An isoleucine at the end of a helix, ringed by charged side chains, marks the site on this target, an RNA-binding protein from Candidatus Desantisbacteria. The binder is a nanobody. All structures and changes in binding described here are computed, and none has been measured.

Target: MARREPEKIGDILKRVVRNLGIDARMREQTLFSIWNEVVGNKIAGHARPSHIRRGRLTVLVENSGYIQEYSFLKKELQRKLNAILDKAIIKEIVFRVG

Starting nanobody: QVQLVESGGGLVQAEGSLRLSCLVSGDVPRILAIGWYRQAPGKQREFVARIIVNGQIFYADSVRGRFTISKDNSKKTLYLQMGSLQPEDTAVYYCRLISNDEYWGQGTQVTVSS

Here is the predicted structure of the unmutated complex.
Amino acid sequence: MARREPEKIGDILKRVVRNLGIDARMREQTLFSIWNEVVGNKIAGHARPSHIRRGRLTVLVENSGYIQEYSFLKKELQRKLNAILDKAIIKEIVFRVG
Amino acid sequence: QVQLVESGGGLVQAEGSLRLSCLVSGDVPRILAIGWYRQAPGKQREFVARIIVNGQIFYADSVRGRFTISKDNSKKTLYLQMGSLQPEDTAVYYCRLISNDEYWGQGTQVTVSS
């Protein structure tokens, strides 16, 4: 049987890259839209998510005092967000002043 | 106290349909996510479908296009409409609710025969 490539490798690669990018943007948008509900209004007033890159969620806080205060919440927040968004999407949370 | 009670499981022929229900009883402070998971014998429990607090719906790739998750807030009931069922869908199906705590139902058996 003469084997034919029914779909060009370039077209397959384009589809894979597009789907990965769409999924990542959707997960970020989902996180942003539910943030207040997940952390509560008090924390949401002082901390906001910025982006997720390679499993790292960067959360911007008002000042360095909140970095210390919120550090104890990292594990529970990571677990809860992963349970809501997708399995194991967040591997670490980093707080930064911004 | 929150309880989740699944129903609607049973034996069905391949290509058939079933509708699962999950009744949420008690007062839940805030539902962040509610959905379905399943576990076949000897396998890990796996995600099937979920509705999150902003109304977005997610499906596992294996069921997308065949299963539909929905809820009726007036009846406090979550549904899973399962179509085009295959033997690979045979499992115990569990309802899961995420709020401040995580809650699981007892499960309902779905068996799909060839």

Numbering runs sequentially along each chain, with no antibody scheme. Every swap is in the nanobody, and the residues it touches belong to the target. Each variant is compared with the reference, the best design so far.

## Variant 1

The swaps are valine 53 to proline in CDR2 and serine 99 to threonine in CDR3. Val53 rests against target Ile34 and Glu37, while Ser99 grazes Lys80. Predicted binding is much weaker, with no reliable pose. Proline restricts the backbone and may distort CDR2.

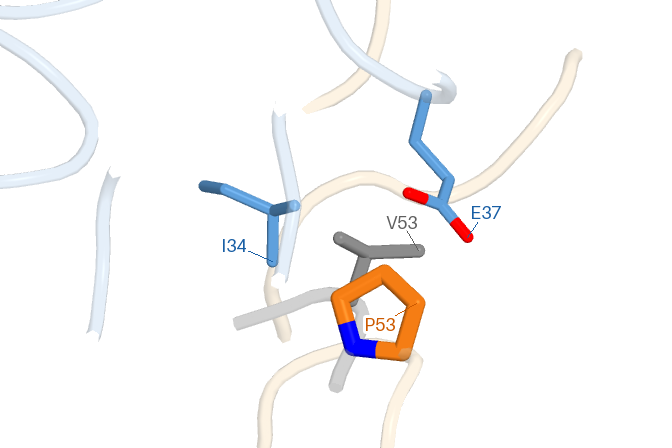
Valine 53 to proline beside Ile34 and Glu37, with the old side chain gray, the new one orange and target residues blue. Only one of the repeated predictions is pictured each time, with dashes for its possible hydrogen bonds; a bond that most other predictions lack is treated as absent in the text.

## Variant 2

Next come leucine 32 to tyrosine in CDR1 and arginine 50 to valine in CDR2. Leu32 lies against target Glu37, Lys80 and Ile84, and Arg50 hydrogen-bonds to the Ile84 backbone. Predicted affinity decreases sharply, and the placement becomes uncertain. Valine cannot supply that bond, and tyrosine may fit poorly.

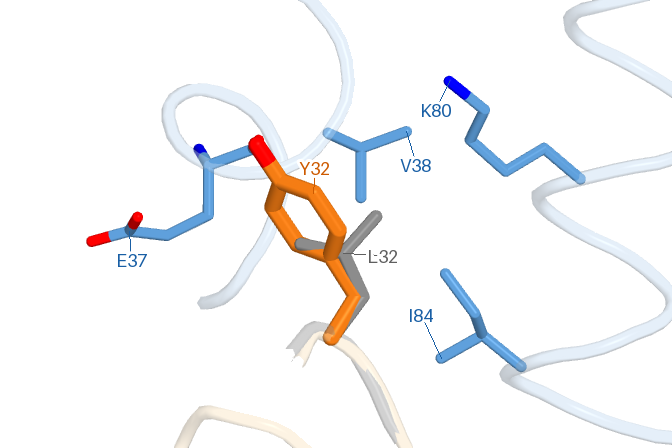
Leucine 32 to tyrosine, overlaid on the earlier pose, with target Glu37, Val38, Lys80 and Ile84.

## Variant 3

This pairs alanine 33 to phenylalanine with serine 99 to glutamine. The old residues only brush target Ile84 and Lys80, respectively. The variant ranks lower and has no dependable pose. Both side chains grow, so crowding is plausible.

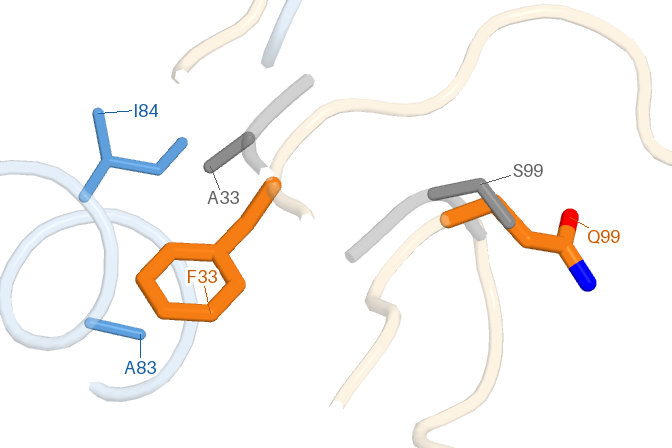
Alanine 33 to phenylalanine and serine 99 to glutamine, with target Ala83 and Ile84.

## Variant 4

Here we have arginine 30 to lysine and arginine 50 to isoleucine. Arg30 forms a salt bridge with target Glu37, and Arg50 bonds to the Ile84 backbone. The pair is predicted to be strongly deleterious, leaving the pose unresolved. Lysine keeps its charge, so I suspect isoleucine, whose side chain cannot hydrogen-bond.

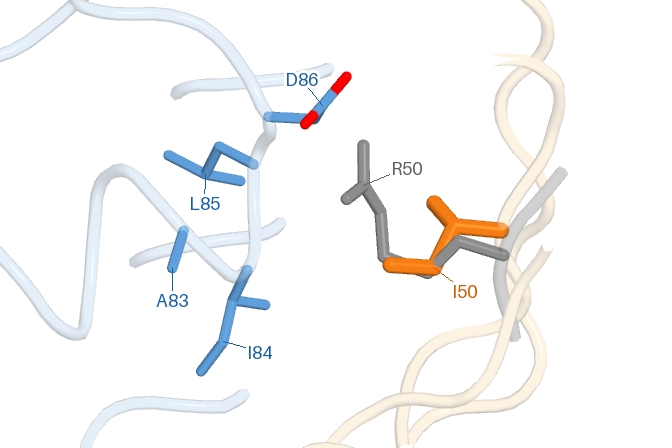
Arginine 50 to isoleucine beside target Ala83 through Asp86.

## Variant 5

Valine 53 to glutamine comes with phenylalanine 58 to leucine. Val53 contacts target Ile34 and Glu37, while Phe58 skims Thr30. This variant ranks far lower, without a credible pose. A long polar side chain may cover Ile34 less well than valine.

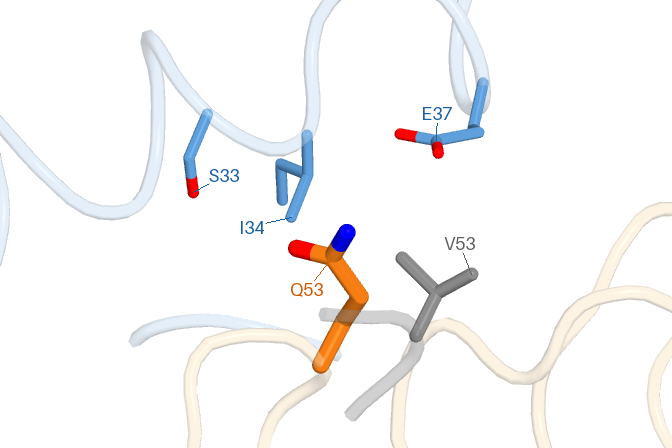
Valine 53 to glutamine near target Ser33, Ile34 and Glu37.

## Variant 6

The swaps are alanine 33 to glycine, at the edge of target Ile84, and valine 53 to tyrosine, against Ile34 and Glu37. Predicted affinity drops steeply, and no clear pose emerges. Glycine may loosen CDR1, or the ring may be too large for valine's spot.

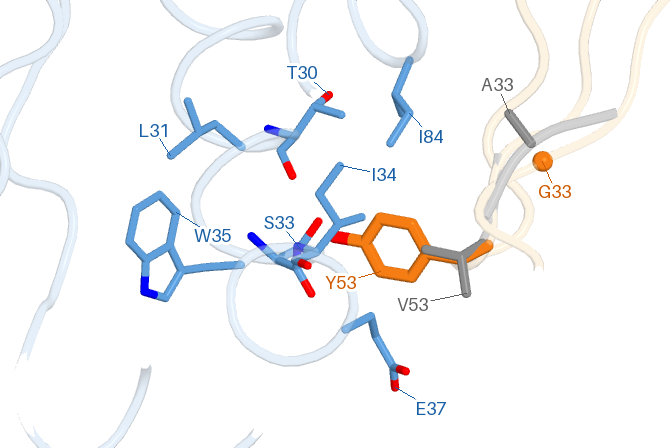
Valine 53 to tyrosine and alanine 33 to glycine, overlaid on the earlier pose, with target Ile34, Glu37 and Ile84.

## Variant 7

Leucine 32 to aspartate and isoleucine 52 to valine change two residues that contact target Ile84. The variant is predicted to bind far more weakly, in no settled orientation. Aspartate would put a negative charge beside target Glu37 while giving up hydrophobic contact, a likely double penalty.

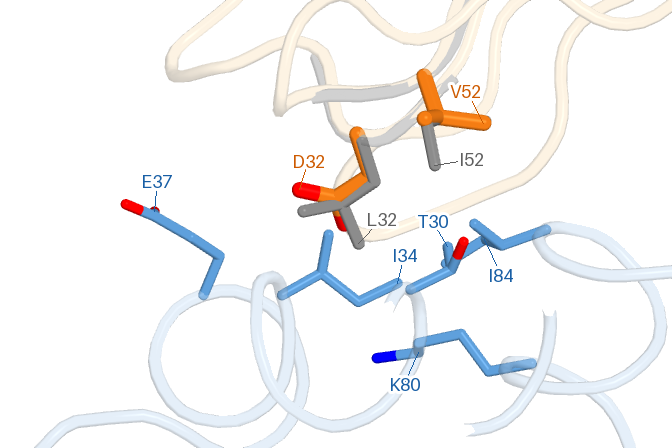
Leucine 32 to aspartate and isoleucine 52 to valine, overlaid on the earlier pose, with target Glu37, Lys80 and Ile84.

## Variant 8

This combines proline 29 to serine with isoleucine 98 to phenylalanine. Pro29, in CDR1, has no consistent target contact, while Ile98, in CDR3, sits on Ala83 and Ile84. Predicted binding is much stronger, and this becomes the reference.

Phe98 keeps both contacts and reaches target Lys80. Binder Ala33 settles onto Ile84, and Arg50 adds packing and a backbone hydrogen bond at Leu85. The Arg30 salt bridge and Leu32's contact with Lys80 disappear. The ring may improve packing, but Ser29, though still making no steady contact, could help by relaxing CDR1.

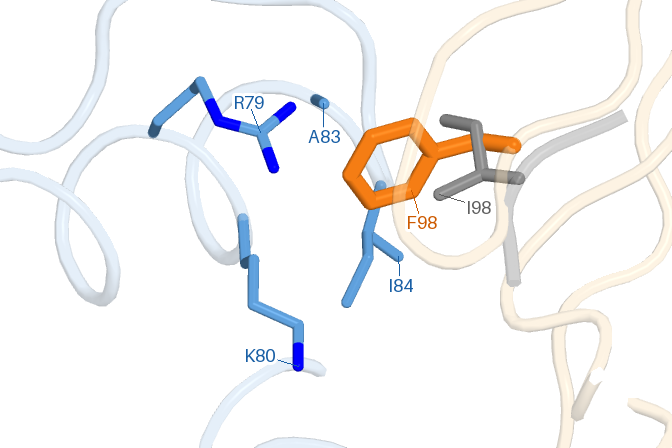
Isoleucine 98 to phenylalanine among target Arg79, Lys80, Ala83 and Ile84.

## Variant 9

The swaps are glutamine 56 to isoleucine and asparagine 100 to valine. Gln56 lightly touches target Thr30 and Ser33, and Asn100 makes a backbone hydrogen bond with Arg79. The result ranks far lower, with an uncertain pose. Branched hydrophobic residues may suit these polar surroundings poorly.

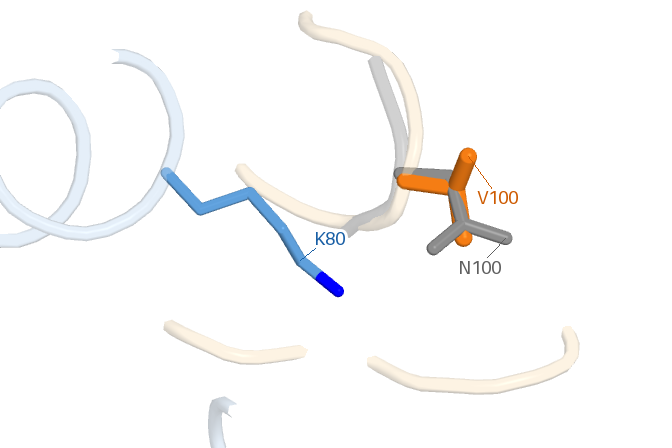
Asparagine 100 to valine, overlaid on the earlier pose, near target Lys80.

## Variant 10

Arginine 30 to glutamine accompanies phenylalanine 98 to valine. Arg30 now only grazes target Glu37, while Phe98 covers Lys80, Ala83 and Ile84. Predicted affinity increases, so both swaps carry forward into the new reference.

Gln30 still grazes Glu37, and Val98 contacts only Ala83. Binder Ile52 leaves Ile84, but Leu32 gains target Val38 and Arg96 forms a salt bridge with Asp86. A smaller residue at 98 may let the nanobody reseat, though neither swap is tested alone.

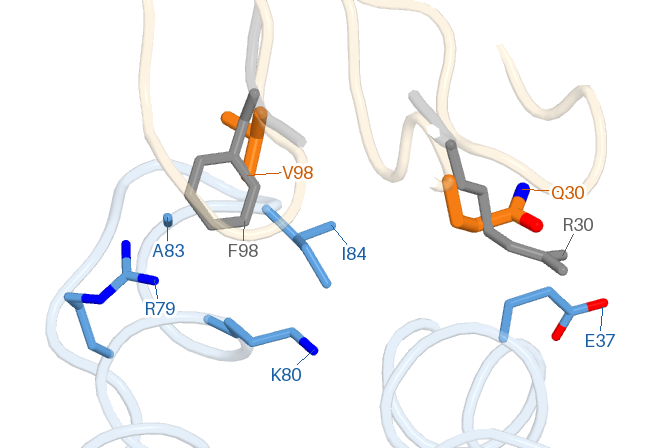
Phenylalanine 98 to valine and arginine 30 to glutamine, with target Glu37, Lys80, Ala83 and Ile84.

## Variant 11

Now try valine 98 to isoleucine and glutamate 102 to aspartate. Val98 rests on target Ala83, and Glu102 has no stable partner. Together they are predicted to be highly deleterious.

Ile98 and Ile52 both reach target Ile84, and Asp102 forms a salt bridge with Arg79. However, Ala33 leaves Ile84, and framework Tyr37 loses its hydrogen bond and packing with target Asp86. Those losses may outweigh the gains.

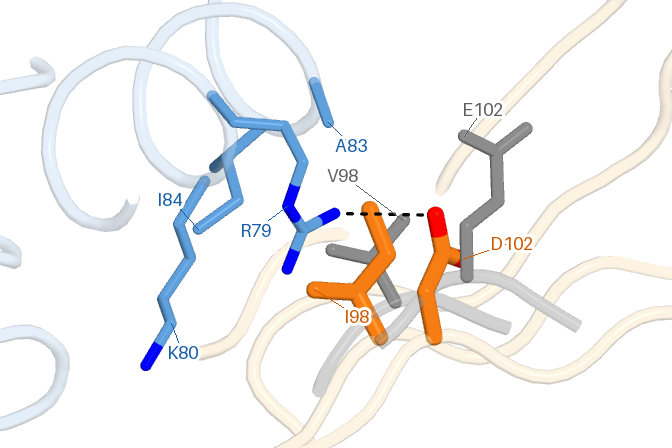
Valine 98 to isoleucine and glutamate 102 to aspartate, with target Arg79, Ala83 and Ile84.

## Variant 12

Leucine 32 to aspartate is paired with asparagine 54 to phenylalanine. Leu32 contacts target Glu37, Val38 and Ile84, while Asn54 hydrogen-bonds to Ser33 and leans on Ile34. Predicted binding is far weaker, with no trustworthy pose. Charge repulsion and the loss of Asn54's bond could both contribute.

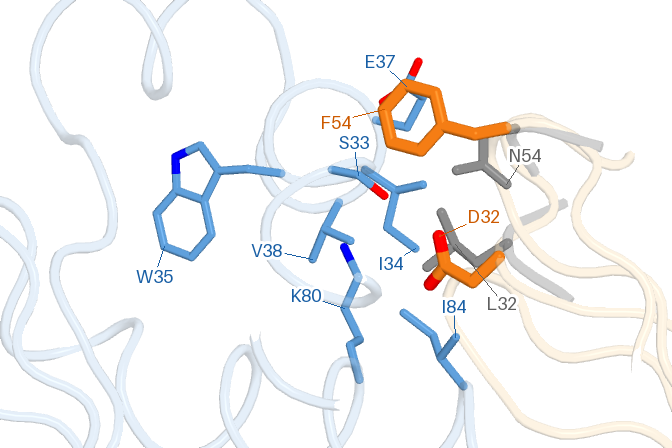
Leucine 32 to aspartate and asparagine 54 to phenylalanine, overlaid on the earlier pose, with target Ser33, Ile34, Glu37 and Ile84.

## Variant 13

The swaps are alanine 33 to proline and arginine 50 to asparagine. Ala33 sits on target Ile84, and Arg50 bonds to that residue's backbone while lying along Leu85. The variant ranks much lower and lacks a clear placement. Asparagine is probably too short to replace arginine, and proline may strain the backbone.

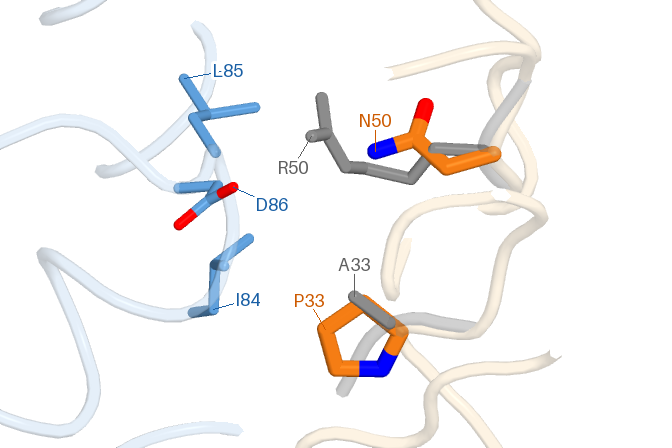
Arginine 50 to asparagine and alanine 33 to proline, overlaid on the earlier pose, with target Ile84, Leu85 and Asp86.

## Variant 14

Leucine 32 to isoleucine and alanine 33 to proline alter neighbours that both contact target Ile84. Predicted affinity decreases greatly, and the pose is again doubtful. Proline is an obvious suspect, though isoleucine's different branching may also matter.

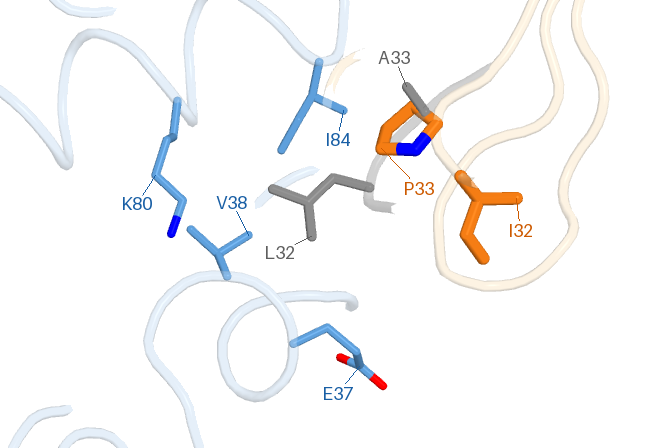
Leucine 32 to isoleucine and alanine 33 to proline, overlaid on the earlier pose, with target Glu37, Val38 and Ile84.

## Variant 15

This joins leucine 32 to methionine with aspartate 101 to serine. Leu32 spans target Glu37, Val38 and Ile84, and Asp101 brushes Arg79. The variant is predicted to bind much more weakly.

Met32 keeps Val38 and Ile84 but loses Glu37, and Ser101 has no steady contact. Binder Ile52 regains Ile84, while Asn100 loses a hydrogen bond to Lys80. Removing a negative charge near Arg79 and Lys80 may hurt, but these modest changes hardly explain so large a drop.

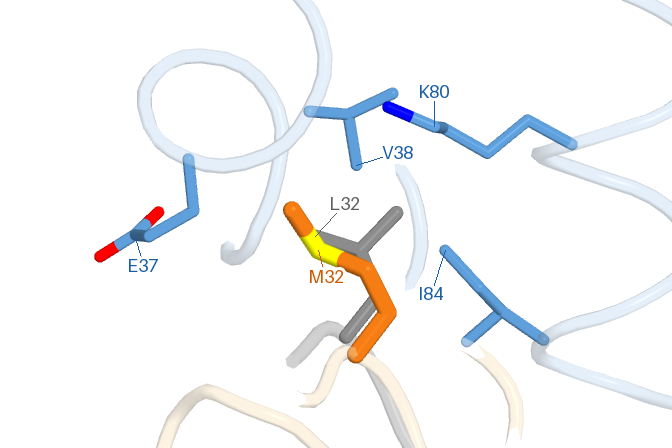
Leucine 32 to methionine among target Glu37, Val38, Lys80 and Ile84.

## Variant 16

The swaps are leucine 32 to tyrosine, between target Glu37, Val38 and Ile84, and phenylalanine 58 to isoleucine, at the fringe of Thr30 and Leu85. Predicted binding weakens greatly.

Tyr32 trades Glu37 for Lys80, and Ile58 makes no lasting contact. Binder Ala33 leaves Ile84. Arg50 gives up the Ile84 backbone and Leu85 for a salt bridge with Asp86. The bulky ring may shift the nanobody, and the new bridge apparently fails to compensate.

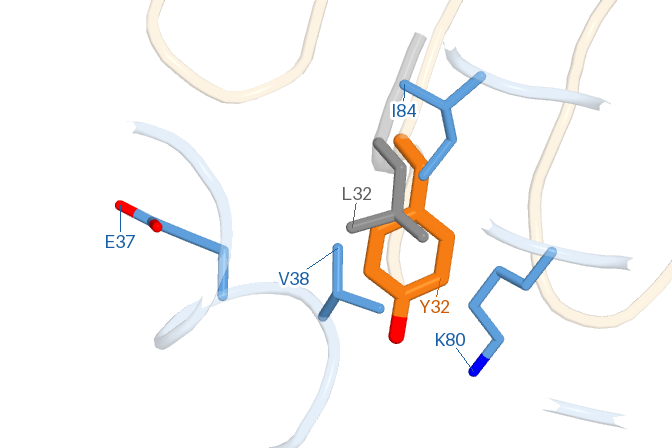
Leucine 32 to tyrosine among target Glu37, Val38, Lys80 and Ile84.

## Variant 17

Alanine 33 to tyrosine and serine 99 to tyrosine replace small residues that touch target Ile84 and, faintly, Lys80. The variant ranks far lower, with no reliable pose. There is probably too little room for one or both rings.

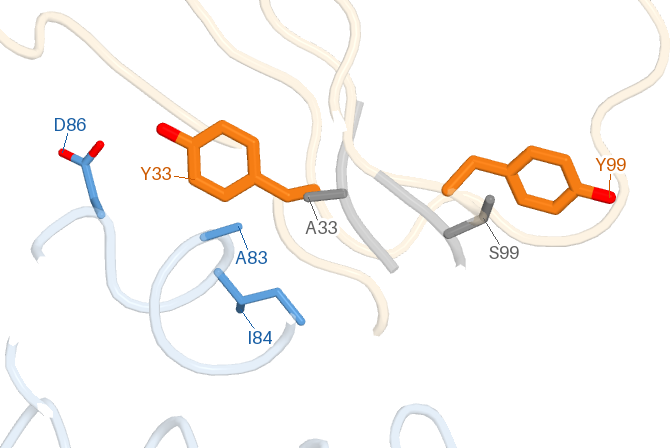
Alanine 33 to tyrosine and serine 99 to tyrosine, with target Ala83, Ile84 and Asp86.

## Variant 18

Leucine 32 to tyrosine comes with asparagine 54 to tyrosine. Leu32 contacts target Glu37, Val38 and Ile84, while Asn54 engages Ser33 and Ile34. Predicted affinity falls sharply, and the placement is unresolved. Extra bulk may crowd the helix and disrupt the Ser33 hydrogen bond.

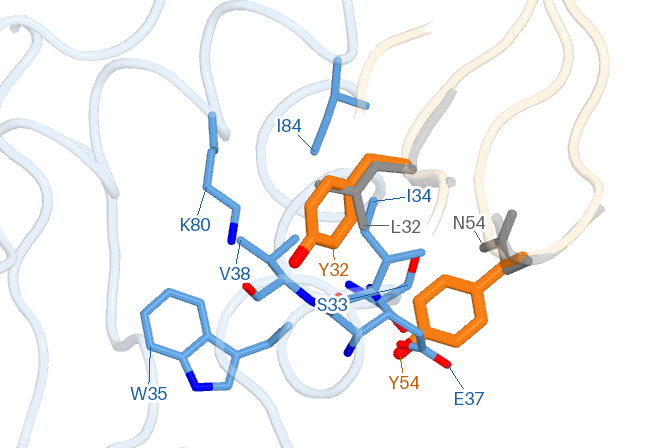
Leucine 32 to tyrosine and asparagine 54 to tyrosine, overlaid on the earlier pose, with target Ser33, Ile34, Glu37 and Ile84.

## What the target wants

Variant 10 is the best overall, carrying proline 29 to serine, arginine 30 to glutamine and isoleucine 98 to valine. It is predicted to bind far more tightly than the start, with a confidently modelled interface.

Final nanobody: QVQLVESGGGLVQAEGSLRLSCLVSGDVSQILAIGWYRQAPGKQREFVARIIVNGQIFYADSVRGRFTISKDNSKKTLYLQMGSLQPEDTAVYYCRLVSNDEYWGQGTQVTVSS

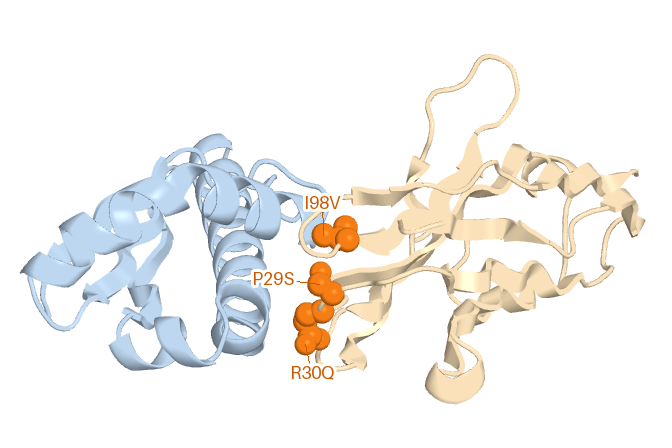
The final complex, with the target pale blue, the nanobody pale orange and side chains that differ from the start as orange spheres.

Every variant changes two residues, so preferences at single positions are inferences. The predictions favor compact hydrophobic side chains at the centre: binder Leu32 and Ala33 on target Ile84, with Leu32 also reaching Glu37 and Val38, then Val53 on Ile34 and Val98 on Ala83.

Around these, they favor polar groups with the right reach. Binder Arg50 and Arg96 bond to the backbone of target Ile84 and Ala83, respectively, while Arg96 and Tyr37 hold Asp86. Asn54 pairs with target Ser33, and Asn100 with Arg79 and Lys80.

The predictions argue against rings at binder positions 32, 33, 53 and 54, proline at 33 or 53, a negative charge at 32, and shortening Arg50. They also caution against accepting a new salt bridge at the cost of the existing contacts with target Ile84 through Asp86.